# Designing a nanobody against a YceI-like protein

The target is a lipid/polyisoprenoid-binding YceI-like domain-containing protein from Oceanithermus, possibly just one domain of it.

Target sequence: MGEGVWMRTKGWWLLLIMAFAPVLAANAYDVSGRIVYEAKGPIGAFKGENTAVSGALSWDPGQQAASGRVCVDLTAWDSGEPLRDKHTRSMFETDVYPEACFELEGVRPAAAADEIVLEGRLTMHGVTLPLEIPGKLVQKPDGRLYFAGYFETRISDWGMKRPSMMGFKVRDLVKVWVYGEGVPR

Starting nanobody: QVQLQESGGGLVMTGGSLRLSCAVSGRDFDYYSFAWFRQAPGKEREFVSGMLSSGRNKYSADSVKDRFTISRDKTKNTVYLQMNSLKPEDTAVYYCAAGRVGRPIRVPDPDSYDYWGQGTQVTVSS

Predicted structure:
């Protein structure tokens, strides 16, 4: 007198397994940083710095795919010499082009284990150029990223005129150190 | 600190194909962007094709973009220019050039490149 109950309970249960598709998500970071330049004027080399650096990036460390935009406020250069900084703002035409922005397009490993190359494009003074920035990356256990990189550029590459003082011009080649921190959101 | 040596030039008929090679010696092949330039007699050196150091970003002059392809082989430290559908106006000396990462690059500008080969002659006859 119980035969139908056994067959009904066995035949009606199916395990529904919800398979989560693996999601490979890039991490989101808020970026801050510092830029140091070295240029040569008529009486020797001088440096300036800018800490007005902000932006965001999306990257899964270990992958080459990355994207982001990091900008610097070009009005914030500080060389310790206010007249020099005024000439720097004039060279950039900061009333028209107040910021420079790097669009990150990828990250690849370099020869040394802690070295990477940032791949992207720099827009500055209305000119956009490919720029690959080699540097060192430190990844902290809390997920913060620290980058220290170096590039060189000519002032004339950007359609800017070299600043002069009393008829003597700053040299065209400028050395640039970039220091970035990425803070996980 | 990188040295470049081109090879594979020669005489070819109109409509033919040729593959140029650029042997790259020295350290850190992956730290360079590469380009091919050419110079015909009495003309300025002109950009042909280039690629950024990753090998993903490639550029070509409009006059060759459908016919010429830049490539590389990291295991051989070699850069290539595949030239198809050759025309008499492609007759020139072809130069391989390299520029290191860490500079903004105007890909078609010779001043973006610090290292140059000696060139290889390509002659396209009618």

Numbering runs sequentially along each chain, not by an antibody scheme. Every structure and binding effect here is computed; none is measured.

The site consists mostly of strands, mixing charged and nonpolar side chains. The nanobody's CDR3 lies along target residues Leu129 to Pro134 and reaches Glu152 and Trp158. CDR2 meets the target's Arg108, Glu119 and Glu132, while CDR1 sits near its Ala110. Each trial alters the current lead, initially the starting nanobody.

## Trial 1

S54H with R100V is strongly disfavored by the calculation. In the binder, CDR2's Ser54 only grazes the target's Arg108, Glu119 and Glu132, and CDR3's Arg100 has no lasting partner. The variant cannot be placed reliably. Histidine may crowd the site, but the old contacts explain little.

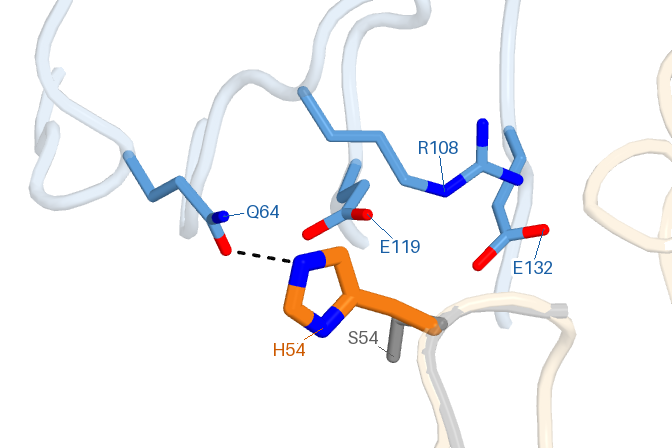
S54H near target Arg108, Glu119 and Glu132, with the old side chain gray, the new orange and target residues blue. These views use one predicted model apiece and draw its polar contacts as dashes; some don't hold up in repeat predictions, and the text doesn't count them.

## Trial 2

For Y31E, R103Q and P104L, predicted binding is much weaker. The binder's Tyr31 originally rests on target Ala110, Arg103 pairs with target Glu152, and Pro104 nestles among target Leu129, Leu131, Thr153 and Trp158. No dependable binding mode emerges, and any of the changes could be responsible.

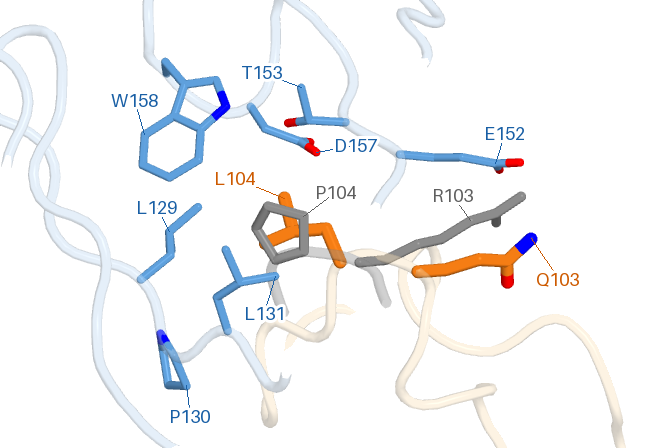
P104L and R103Q, overlaid on the earlier pose, near target Leu129, Glu152 and Trp158.

## Trial 3

V101I with I105L leaves predicted binding about the same. The binder's larger Ile101 keeps target Glu132 and Pro134 and reaches Val117. Leu105 retains the backbone hydrogen bond to target Pro130 but not the packing, and binder Arg103 loses its salt bridge. Gains and losses may cancel; the current lead stays.

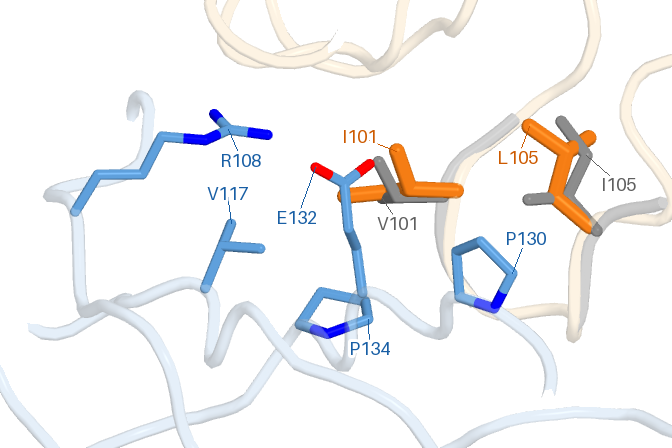
V101I and I105L beside target Val117, Pro130 and Pro134.

## Trial 4

I105P and D109S are predicted to destabilize the complex greatly. Proline has no amide hydrogen to donate, which probably explains why binder position 105 loses its backbone bond to target Pro130. Binder Gly102 also loses its bond to target Glu132. Ser109 merely brushes target Arg154, and new CDR2 contacts do not compensate.

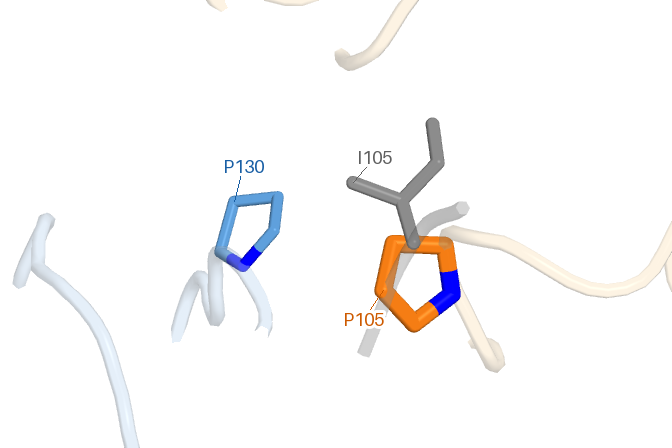
I105P beside target Pro130.

## Trial 5

The predicted effect of D30E, S53Y and G102V is strongly negative. In the current lead, Asp30's backbone bonds to target Arg108, Ser53 to target Arg108 and Glu132, and Gly102 to the target backbone at Glu132 and Glu152. The variant finds no reliable placement, perhaps because these close polar contacts leave little room.

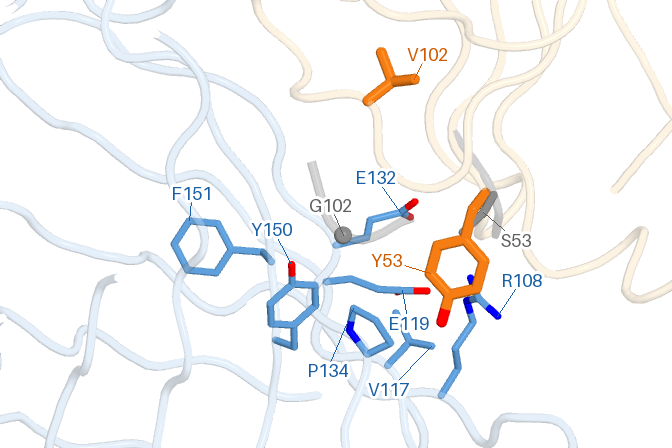
S53Y and G102V, overlaid on the earlier pose, near target Arg108, Glu132 and Tyr150.

## Trial 6

S54L, P104G and I105D are computed to be highly unfavorable, and the binding mode becomes uncertain. Glycine removes the binder ring that fits against target Leu129 and Trp158, while aspartate brings charge beside target Pro130. Both plausibly suit this nonpolar patch poorly, though Leu54 may contribute.

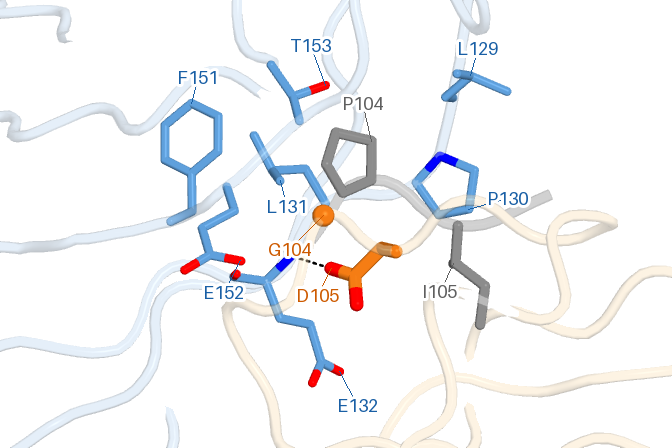
P104G and I105D near target Leu129, Pro130 and Leu131.

## Trial 7

With S53Y, P104Y and R106L, predicted binding is far weaker. Tyrosines replace two compact binder residues, and leucine replaces an arginine that touches target Leu129 and bonds to the backbone of Asp157. Crowding is a reasonable guess, but there is no trustworthy model to inspect.

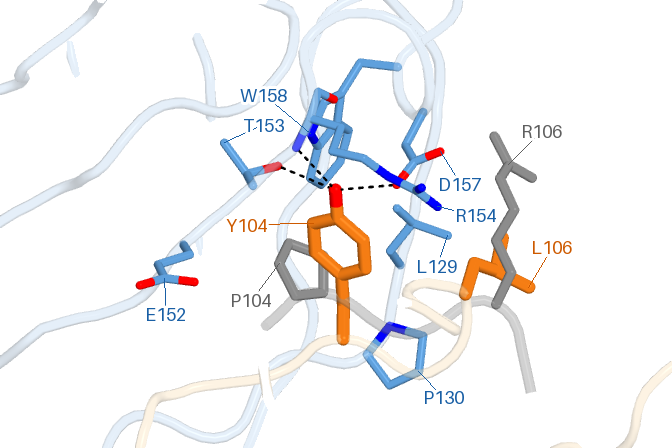
P104Y and R106L near target Leu129, Asp157 and Trp158.

## Trial 8

The calculation heavily disfavors Y31P, Y59N and P104L. The binder's Leu104 keeps proline's neighbors and adds a backbone bond to target Glu152, yet Gly102 loses its bond to target Glu132. Pro31 gives up tyrosine's contacts, and Asn59 has no steady partner. The cost could lie in several loops.

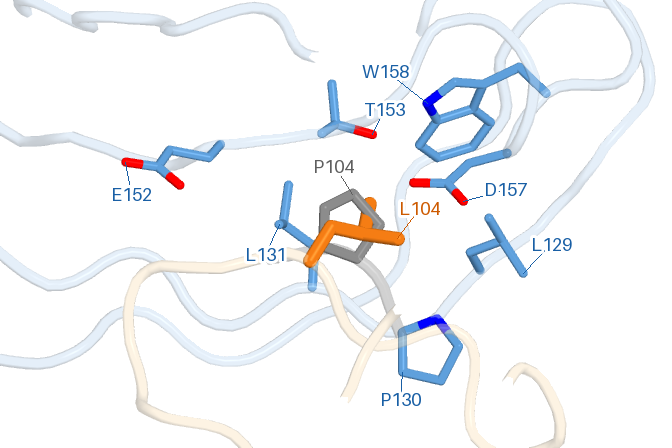
P104L among target Leu129, Leu131, Thr153 and Trp158.

## Trial 9

S33R with L52H is computed to be unfavorable. The binder's Arg33, like the serine before it, scarcely reaches target Glu132, so its charge finds no salt bridge. His52 trades leucine's contact with target Pro130 for Glu119 and Glu132, and binder Ile105 also stops packing there. Uncovering Pro130 may be the cost.

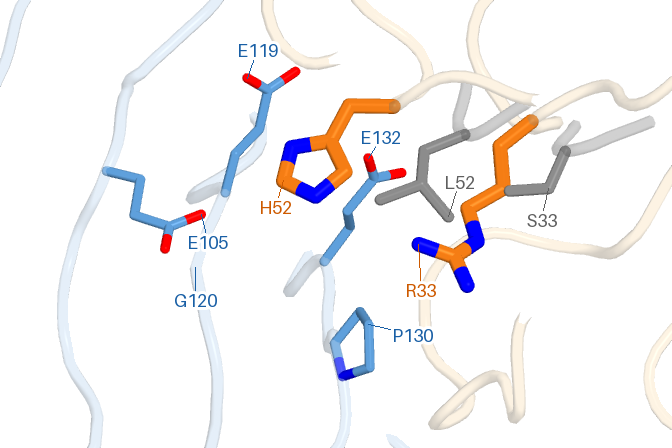
L52H and S33R near target Glu119, Pro130 and Glu132.

## Trial 10

L52G, G102P and I105K have a large negative predicted effect, and no credible complex results. Both binder side chains that cover target Pro130 are replaced. Proline at 102 also removes an amide hydrogen where glycine pairs with the target backbone, which likely compounds the problem.

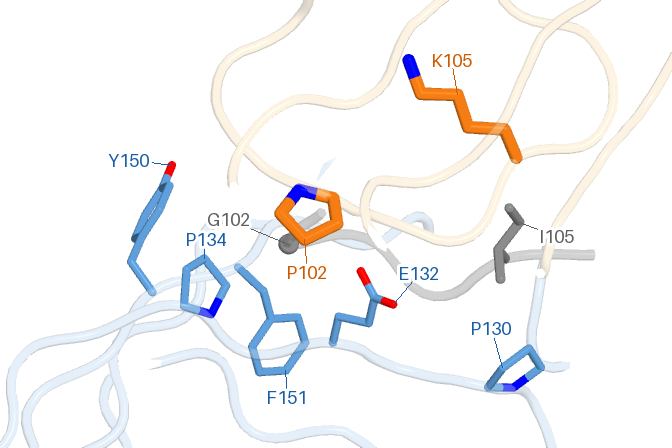
G102P and I105K near target Pro130, Glu132 and Phe151.

## Trial 11

N57K with V101I is predicted to stabilize the complex. The binder's Asn57 has no regular partner, whereas the longer, positive Lys57 forms a salt bridge with target Glu105. Ile101 again reaches target Val117. Trial 3 hints that lysine matters more, though neither change is isolated. Both enter the current lead.

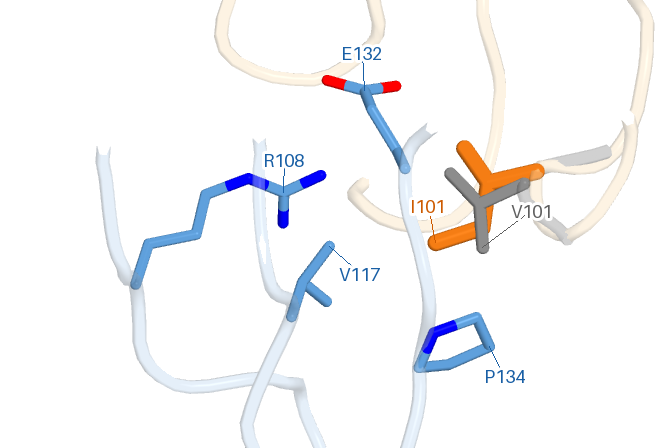
V101I beside target Val117, Glu132 and Pro134.

## Trial 12

Y31F and P104L make predicted binding much weaker. The binder's Phe31 still touches target Ala110 but lacks the hydroxyl to bond with Glu115. Leu104 again bonds to target Glu152, while binder Gly102 and Ile105 lose backbone bonds to target Glu132 and Pro130. Proline's rigidity may hold its neighbors in register.

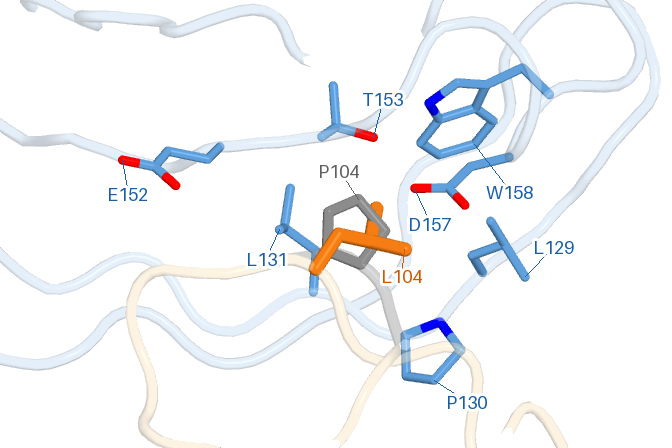
P104L near target Pro130, Glu152 and Trp158.

## Trial 13

G102M with P104I is strongly disfavored by the calculation and yields no convincing placement. Methionine adds bulk where the binder's backbone meets target Glu132 and Glu152, and isoleucine removes the ring beside target Trp158. Either could distort CDR3.

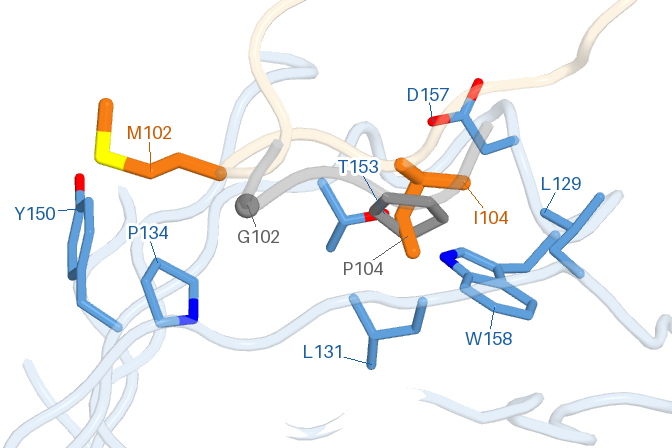
P104I and G102M near target Leu131, Tyr150 and Trp158.

## Trial 14

For Y59L and P104A, the predicted effect is sharply negative. The binder's Leu59 loses tyrosine's faint contact with target Pro130. Ala104 keeps target Leu129 and Trp158 and bonds to the Glu152 backbone, but no longer packs against Leu131 or Thr153. Both smaller and larger residues seem to be poor substitutes for proline.

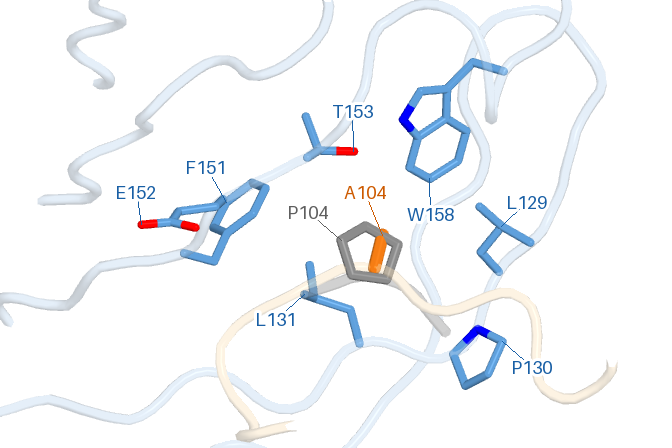
P104A among target Leu129, Leu131, Thr153 and Trp158.

## Trial 15

S54H with P104K is computed to be very unfavorable, leaving the pose unresolved. Lysine would bring charge into the binder's largely nonpolar contact with target Leu129, Leu131 and Trp158. However, His54 also features in trial 1, so lysine cannot take all the blame.

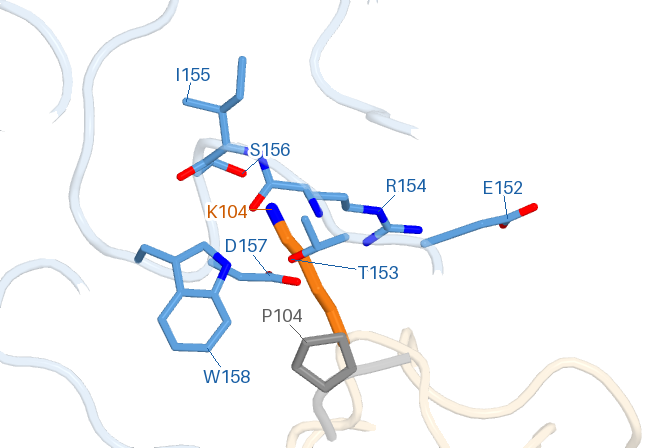
P104K, overlaid on the earlier pose, near target Thr153, Asp157 and Trp158.

## Trial 16

D28T, K57P and I105V are predicted to destabilize the complex. The binder's Thr28 stays peripheral, and Pro57 gives up the salt bridge to target Glu105. Val105 keeps its backbone bond to target Pro130 without packing there. Since leucine shares that pattern in trial 3, the lost salt bridge is the likelier cause.

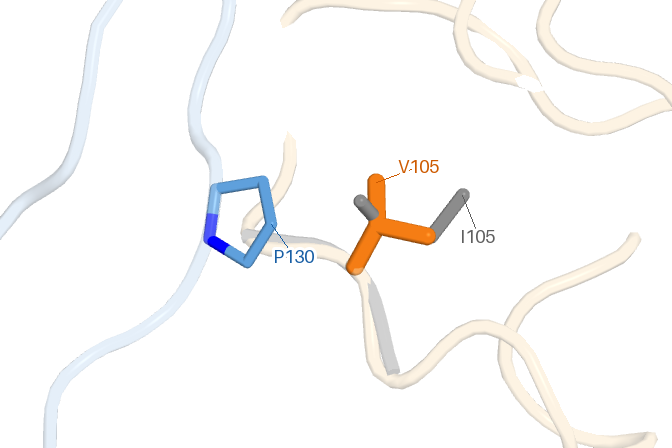
I105V beside target Pro130.

## Trial 17

With G99V, I105L and R106P, predicted binding is stronger. The binder's Val99 makes no steady target contact, and Leu105 keeps the backbone bond to target Pro130. Pro106 packs against target Leu129 and Asp157, giving up arginine's hydrogen bond. Binder Pro104 now reaches target Phe151 and Asp111 bonds to target Arg154, although Tyr31 and Ser53 lose some hydrogen bonding. Proline may stiffen the loop usefully, but its share is unknown. All three changes enter the current lead.

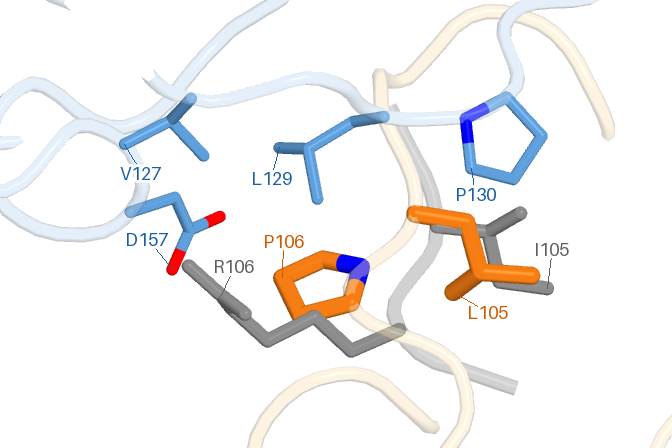
R106P and I105L near target Leu129, Pro130 and Asp157.

## The resulting design

The best design overall carries N57K, G99V, V101I, I105L and R106P. Its predicted binding is much stronger than the starting nanobody's, and its interface is modelled with confidence.

Final sequence: QVQLQESGGGLVMTGGSLRLSCAVSGRDFDYYSFAWFRQAPGKEREFVSGMLSSGRKKYSADSVKDRFTISRDKTKNTVYLQMNSLKPEDTAVYYCAAVRIGRPLPVPDPDSYDYWGQGTQVTVSS

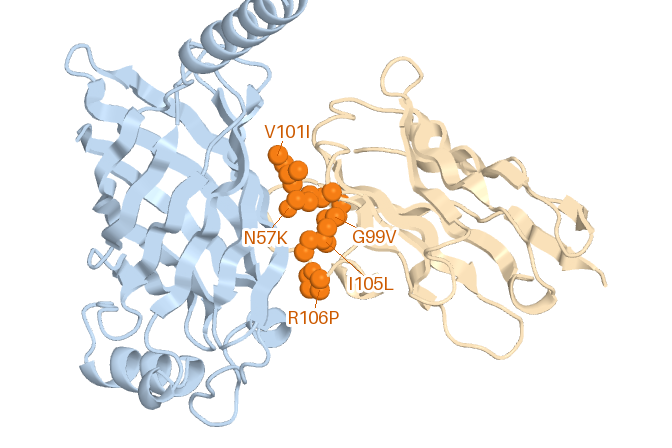
The final complex, with the target pale blue, the binder pale orange and changed side chains as orange spheres.

## What this target wants

The predictions favor a CDR3 that pairs backbone to backbone with the target, through Gly102 to target Glu132 and Glu152, and through a nonpolar residue at 105 to target Pro130. Binder Pro104 fills the patch around target Leu131 and Trp158, with Ile101 and Pro106 packing on either side.

Around this core, the favored binder has Lys57, Arg56 and Arg103 opposite target Glu105, Glu119 and Glu152, respectively. It keeps small, polar Ser53 by target Arg108, Leu52 on target Pro130 and Tyr31 on target Ala110.

The calculations argue against replacing binder Gly102 or Pro104, enlarging Ser53 or Ser54, and putting proline or charge at 105. Each of these is tested only alongside other changes, so these lessons remain inferences.